# Shaping a minibinder against a bacterial DNA ligase

A helical protein surface that mixes hydrocarbon with charged groups poses a double problem: a partner must cover the nonpolar side chains closely while leaving each charge in water or beside a suitable counterpart. Here the surface belongs to a DNA ligase from Campylobacterota, possibly a single domain of it, and the partner is an 86-residue minibinder.

Target sequence: MEKLLELEGFKEKKAQNLLNAIASAKGCELWRFINALGIEHIGEVASKMIAEAFGLEYADATKEALVAIEGIGDEMAESYLEFMRVNSDTVAELQQILHPVAPAQREEVQENPFKGKTVVLTGTMSEPRPKIKEMLESLGAKVSGSVSKKTDYLIYGEDAGSKYDKAVSFGVDTLTEDEMKNKIGNL

Starting binder: SYNHMTNKELLEKFRQMLQEALDNGDPIDHKEVMKVVHVMLVHGVDVNDILEIVYDFREDFGQQAVDLILRVIARYMFVKRAKEAQ

Backbone model:
């Protein structure tokens, strides 16, 4: 009995994972769904931020949680909240029809050397830049395309260009790809 | 013109419209797409069937086609529900 229940639980979980993957491939991205609602003062950028912060609970966001998001002010938050208050039933109906897919839920990011840091990538590395960017973002980093005095790390590979020179001129900490990996490897 | 078509004929017309734009190297005719999609919604065509066609062309037209269709569907539903509340 106990062995059979464990085997059934494994099969059920595997089947559910497959069904979830199929549904994700057929749904629209949540931020596109939110943007399509046509909420006054809520454009593409705000829609992305709301989708990232709240996932499928986007319609239940509080004013406090909304204004805590950098780039969302009182006017935008009030517009969003009024829209959801007035239109909640229709929004729920559209969600059931359109099956928007939330971005991968962020687990609370453990403390690490890159959490909350602004990072710039330059030069040729052992992995494609999009892959390195995704990995750094999963650690809570903000990956920017340009170097500024607010940049915490410039991570460089071979043939680093003007971005490396600019980082040095601003006194920005520079890391090789291996140094970056060593910082990550202590996690 | 579209009002006399069955749901199946409307879906096939929509697919043909997208395919002809692709074959000719033309951008999507937003006004005509909105018109045929609106008729499909009024006729009760399953939204998932509409989206399936749009997704088949996602690699060819990018996300612009998806965004257009999502806006048409959302607008239709808000207008419909507002009228029912009167």
């Amino acid at each position: 009995m106990e062995k059979l229940l464990e085997l059934e639980g494994f099969k059920e979980k595997k089947a559910q994972n497959l069904l979830n993957a199929i549904a994700s491939a057929k749904g629209c991205e949540l931020w596109r769904f939110i943007n399509a609602l046509g909420i006054e003062h809520i454009g593409e950028v705000a829609s992305k931020m709301i989708a990232e912060a709240f996932g499928l609970e986007y319609a239940d966001a509080t004013k406090e949680a909304l204004v805590a998001i950098e780039g969302i002010g009182d006017e935008m938050a009030e517009s969003y909240l009024e829209f959801m208050r007035v239109n909640s039933d229709t929004v729920a109906e559209l969600q059931q029809i359109l099956h928007p897919v939330a971005p991968a839920q962020r687990e609370e990011v453990q403390e690490n050397p890159f959490k909350g840091k602004t990072v710039v990538l330059t030069g040729t590395m052992s992995e494609p830049r999009p892959k390195i960017k995704e990995m750094l973002e999963s650690l809570g980093a903000k990956v920017s395309g340009s170097v500024s005095k607010k940049t915490d790390y410039l991570i460089y590979g071979e043939d680093a260009g003007s971005k490396y020179d600019k980082a040095v001129s601003f006194g920005v900490d520079t890391l090789t790809e291996d140094e970056m990996k060593n910082k990550i490897g202590n996690l | 013109s579209y009002n006399h078509m069955t749901n199946k004929e409307l879906l096939e017309k929509f697919r043909q419209m997208l395919q002809e734009a692709l074959d000719n190297g033309d951008p999507i005719d937003h006004k005509e797409v909105m018109k045929v999609v609106h008729v499909m919604l009024v006729h009760g065509v399953d939204v998932n069937d509409i989206l399936e066609i749009v997704y088949d062309f996602r690699e060819d037209f990018g996300q612009q086609a998806v965004d257009l269709i999502l806006r048409v569907i959302a607008r239709y539903m808000f207008v419909k529900r507002a009228k029912e509340a009167q």

All structures and binding outcomes here are predicted by computer, not measured.

At the start, the binder's helix 4 lies against target residues that include L37, L94 and L98, forming salt bridges to R32 and E93. Helix 3 touches target K26 to C28, I97 and L98. Each variant is made from, and compared with, the best design so far, called the reference.

## L70I

Binder L70, on helix 4, rests against target C28, R32 and L98. With isoleucine in its place, the variant comes out far behind in the prediction, and no reliable bound arrangement emerges. The two side chains are equal in size, so shape is the likely cause: isoleucine branches nearer the backbone.

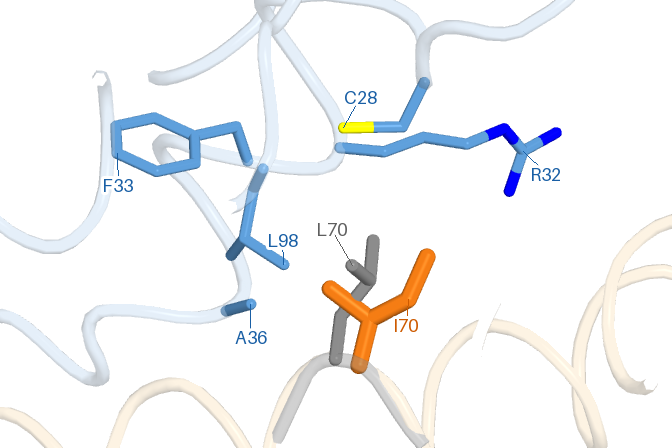
L70I on the reference pose, with the old side chain gray, the new one orange, and target C28, R32, F33, A36 and L98 blue. Here and below, any dashes link polar atoms that lie close in one sampled model; the description keeps to bonds found in a majority of the models.

## Y55Q

Glutamine replaces binder Y55 on helix 3, which touches target K26 and G27 and hydrogen-bonds to the backbone of C28. The modelled interaction gets much weaker, and the binder's placement becomes uncertain. Glutamine can still form hydrogen bonds, so the missing aromatic ring may be what matters.

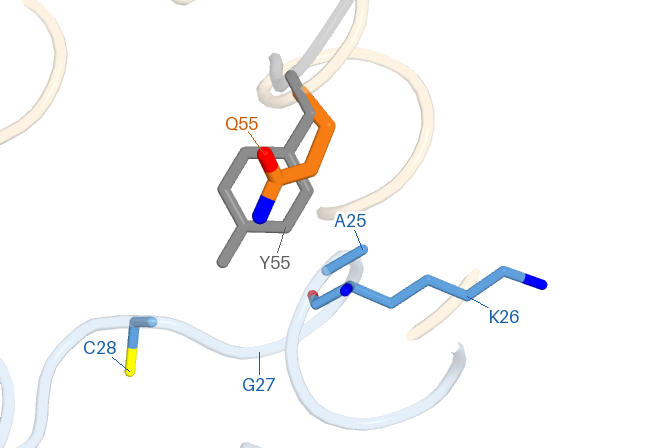
Y55Q on the reference pose, beside target A25, K26, G27 and C28.

## F78S

Binder F78, on helix 4, sits among target L37, F83, N87, T90, V91 and L94. Changing it to serine puts the variant far behind in the prediction, without a dependable pose. A small polar side chain probably leaves this largely nonpolar pocket unfilled.

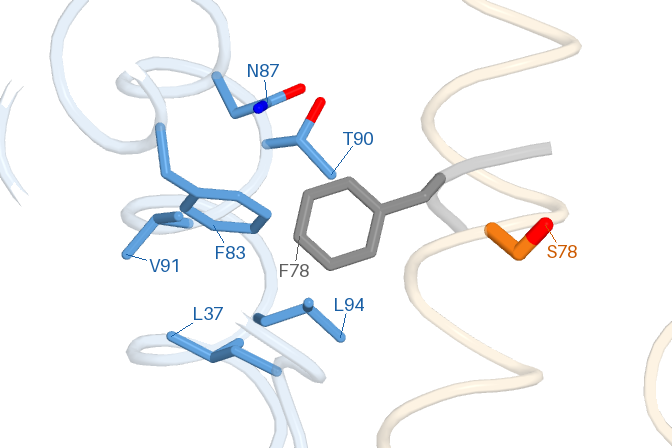
F78S on the reference pose, among target L37, F83, N87, T90, V91 and L94.

## N48E

Binder N48, on helix 3, only grazes target I97 and H99. When it becomes glutamate, the modelled interaction gets weaker. E48 finds no lasting partner, the binder shifts, and its Y55 loses the hydrogen bond to target C28. The cost may lie in that displacement.

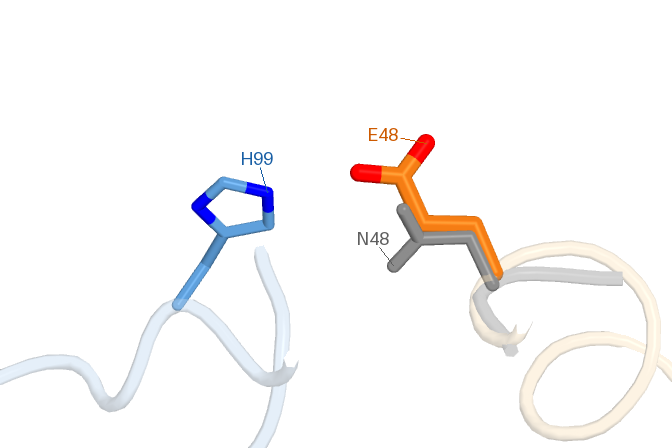
N48E near target H99, with the old binder laid onto the new pose.

## D67N

Binder D67, on helix 4, lies against target R32 and forms a salt bridge with it. Asparagine, similar in shape but neutral, leaves the variant far behind in the prediction. No convincing complex forms, which suggests that the negative charge helps locate the binder.

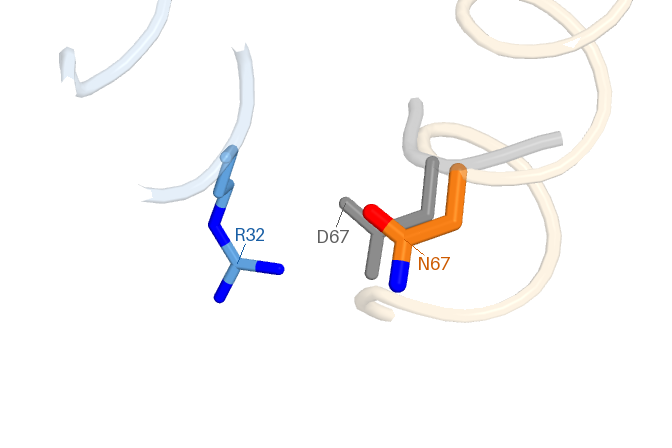
D67N on the reference pose, beside target R32.

## H43R

Arginine replaces binder H43, a helix 2 residue with no consistent target contact. The modelled interaction gets much weaker, and the binder has no well-defined placement. The contacts do not explain this result.

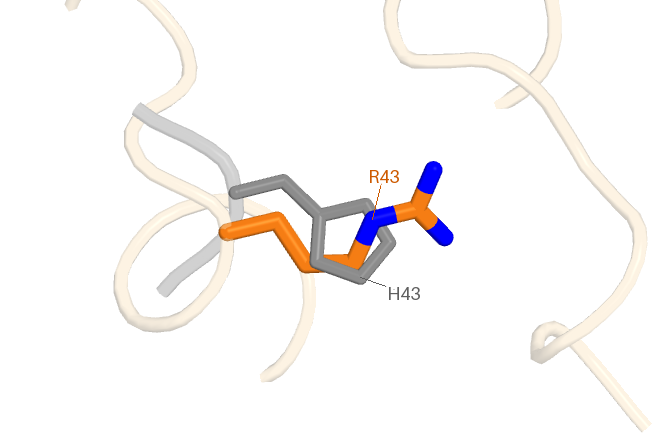
H43R on the reference pose, with no target residue near enough to draw.

## Y55F

This change removes the hydroxyl from binder Y55, the residue that touches target K26 and G27 and hydrogen-bonds to C28. The variant comes out far ahead in the prediction and becomes the reference.

The binder shifts, bringing F55 against target N17 and L18. Binder V47 trades target I97 for F10, binder N48 gains contact with target K14 and a hydrogen bond to the G9 backbone, and binder L70 leaves target R32. Taken with Y55Q, this suggests that the ring is the useful part, and that without its hydroxyl it can settle on a more favorable surface.

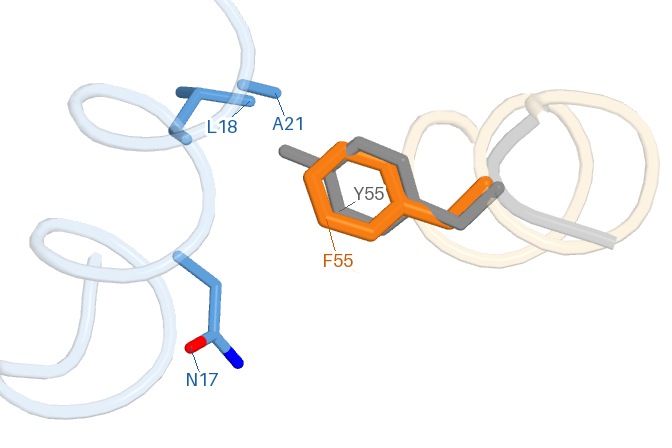
Y55F beside target N17, L18 and A21, with the old binder laid onto the new pose.

## F78M

Methionine replaces binder F78 in the pocket lined by target L37, F83, V91 and L94. The prediction places this variant far behind, with no trustworthy pose. Since both serine and methionine fare poorly, the pocket probably needs the breadth and rigidity of a ring as well as nonpolar character.

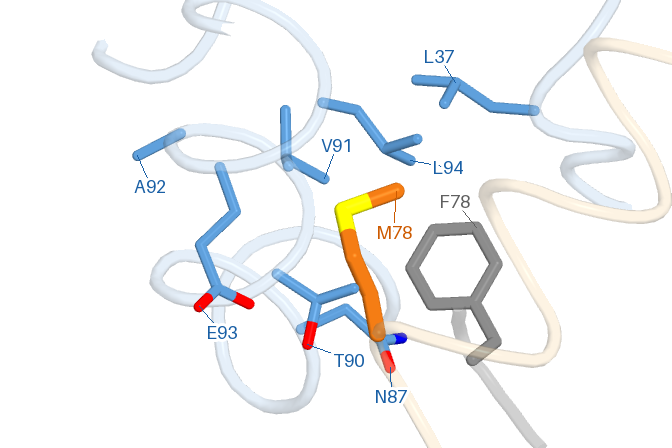
F78M on the reference pose, with target residues including L37, N87, T90, V91 and L94.

## Q63E

Binder Q63, on helix 4, now hydrogen-bonds to the backbone of target K26 and touches R32. With glutamate there, the modelled interaction gets weaker. E63 forms a salt bridge to R32 but gives up the backbone bond. The pose shifts too: binder V47 returns to target I97, and binder N48 loses target G9 and K14. The added charge pair apparently does not repay these losses.

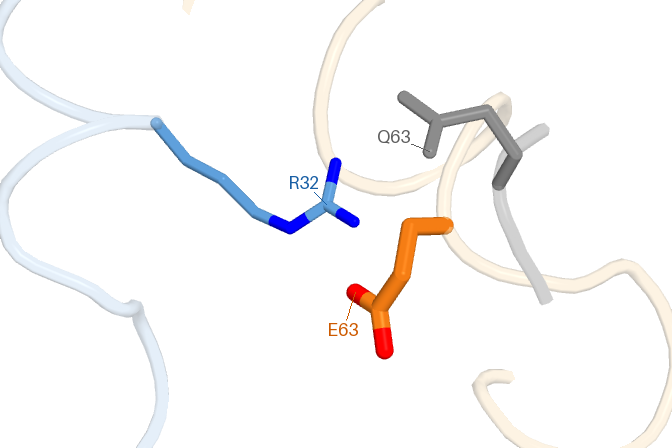
Q63E beside target R32, with the old binder laid onto the new pose.

## A74V

Binder A74, on helix 4, touches target L37. Enlarging it to valine sends the variant far behind in the prediction. V74 reaches target A36 and L94 as well as L37, but the binder moves, and although helix 3 gains other contacts, it loses some with target G9, F10 and K14. The extra bulk may act as a wedge in a tight space.

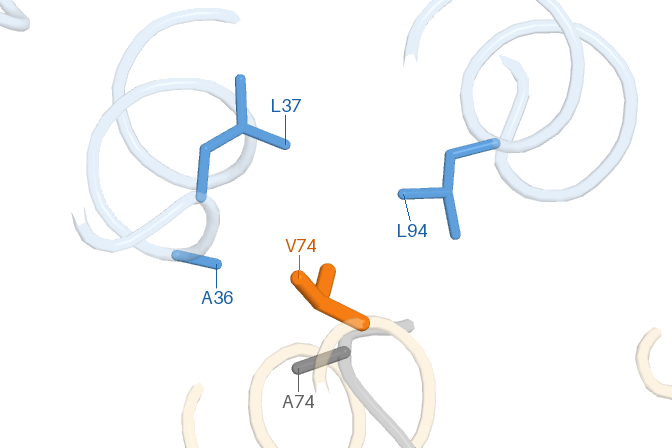
A74V against target A36, L37 and L94, with the old binder laid onto the new pose.

## I73Y

Tyrosine replaces binder I73, a helix 4 residue that only brushes target F10, L18, L94 and L98. The modelled interaction gets stronger, and this variant, which retains Y55F, becomes the reference.

Y73 nestles against target L18, I22, L94, I97 and L98, probably filling a hydrophobic space that isoleucine could not span. Helix 3 also resettles, leaving target G9 and F10. Binder N48 now hydrogen-bonds to the backbone of target L18, while binder L51 and F55 reach target A21 and N20, respectively.

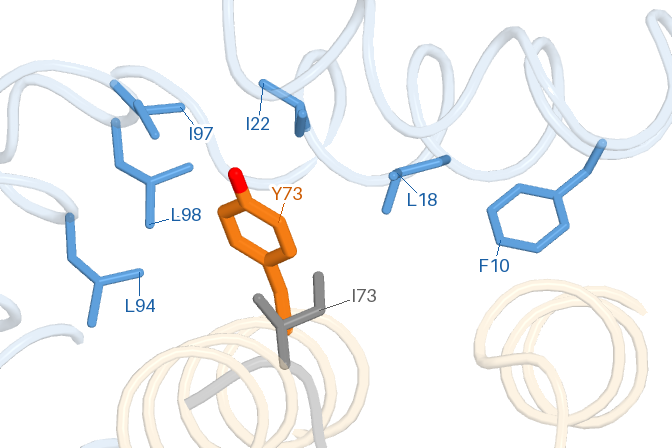
I73Y among target F10, L18, I22, L94, I97 and L98.

## R81K

Binder R81, on helix 4, touches target T90 and forms a salt bridge with E93. Lysine comes out about level in the prediction, so the reference stands. K81 keeps both interactions, suggesting that either positive side chain serves.

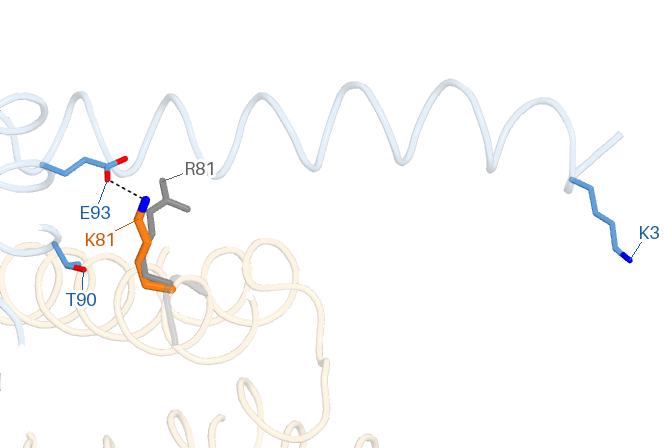
R81K with target K3, T90 and E93.

## D67S

Serine replaces binder D67, still the salt-bridge partner of target R32. This variant falls behind in the prediction. S67 scarcely reaches R32, and binder Q63 loses contact with it too, while binder L70 trades target A36 for A25 and C28. As with asparagine, the lost charge is the likely cause.

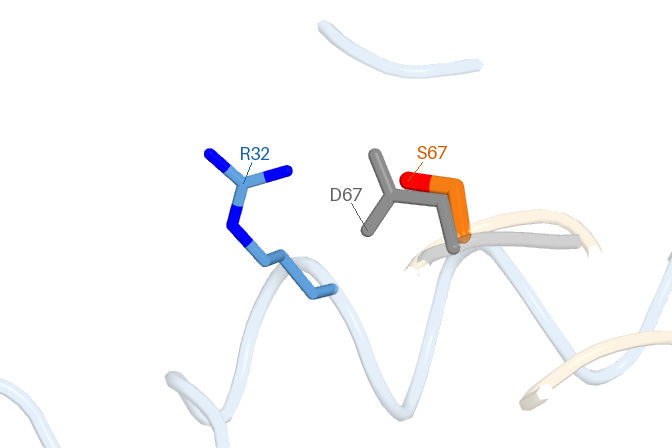
D67S beside target R32.

## H30Y

Binder H30, on helix 2, makes no lasting contact with the target. Changing it to tyrosine leaves the modelled interaction about as strong, and the change is not kept. Binder L70 picks up target A25 and C28, but Y30 stays off the interface, which probably explains the indifference.

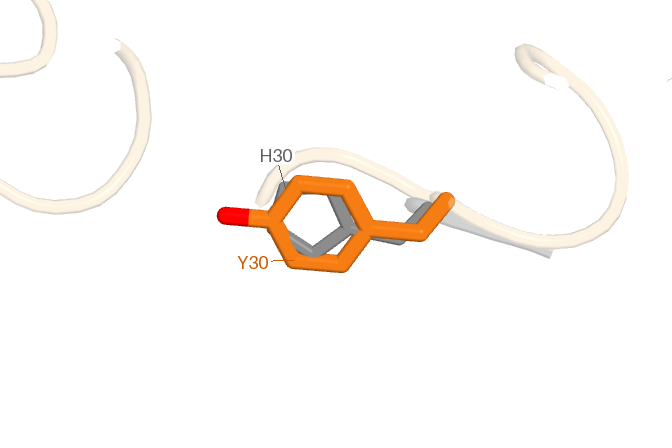
H30Y, with no target residue near enough to draw.

## R71K

Lysine replaces binder R71, a helix 4 residue that lies against target N35 and A36. The variant comes out roughly even in the prediction, and the reference keeps its arginine. K71 still touches target A36 but no longer N35, which suggests that the N35 contact contributes little.

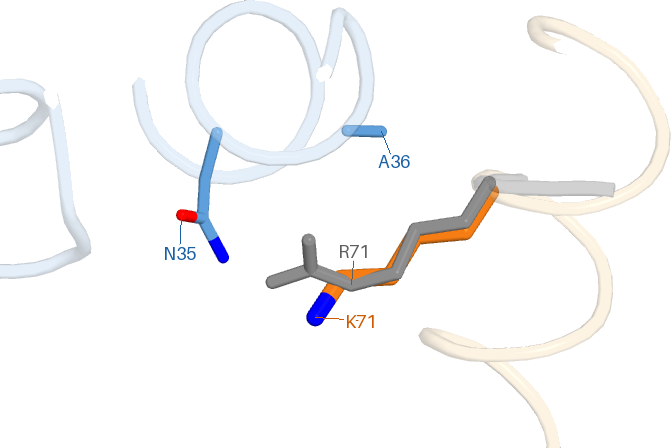
R71K beside target N35 and A36.

## H43R with Y55F and I73Y

Binder H43, still without a regular target partner, again becomes arginine, now in the current reference. The prediction is essentially unchanged, and histidine stays. R43 finds no partner either, though binder L70 gains target A25 and C28. The contrast with the earlier H43R variant suggests that a change's effect can depend on the design that receives it.

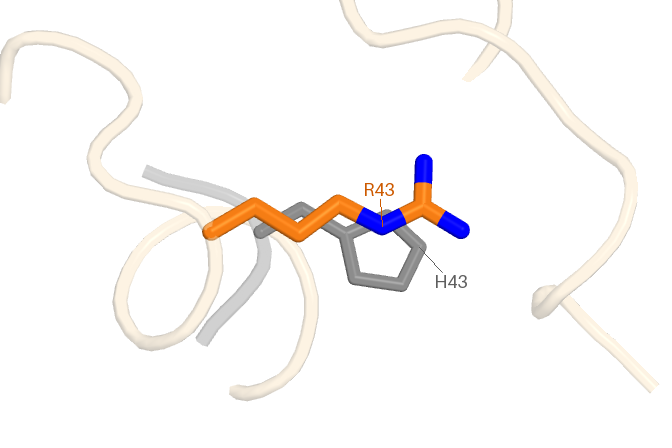
H43R, with no target residue close enough to appear.

## V66I

Binder V66, on helix 4, lightly touches target S24. With isoleucine, the variant roughly ties the reference in the prediction and is not carried forward. I66 skims target S24 and A25, and binder L70 again gains target A25 and C28. The added carbon probably buries too little surface to matter.

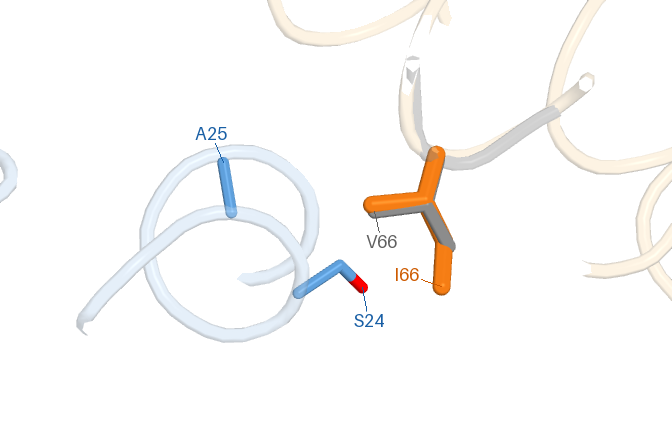
V66I beside target S24 and A25.

## What this target wants from a binder

The best design overall carries Y55F and I73Y. It comes out far ahead of the start in the prediction, with a confidently modelled interface.

Final binder: SYNHMTNKELLEKFRQMLQEALDNGDPIDHKEVMKVVHVMLVHGVDVNDILEIVFDFREDFGQQAVDLILRVYARYMFVKRAKEAQ

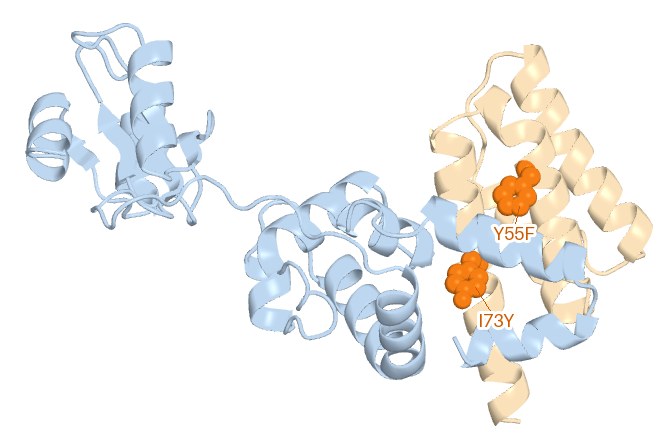
The whole final complex, with the target pale blue, the binder pale orange, and the side chains changed by Y55F and I73Y as orange spheres.

The predictions favor a nonpolar core on binder helix 4: phenylalanine at 78 in the pocket around target L37, F83 and V91, tyrosine at 73 reaching from target L18 to L98, leucine at 70 and a small alanine at 74. On helix 3 they favor phenylalanine at 55, against target N17, N20 and A21, and asparagine at 48, hydrogen-bonded to the target backbone.

Around this core, they favor a negative charge at binder 67 for target R32, and accept arginine or lysine at binder 71 and 81. Binder D46 and D49 pair with target K14, and binder E52 with target K13, though no variant tests these bridges.

The changes to avoid, as modelled, are removing the ring at binder 55 or 78, branching near the backbone at 70 or 74, neutralizing 67, and placing glutamate at 48 or 63. A new local contact can come at a predicted net cost when it displaces the rest of the interface.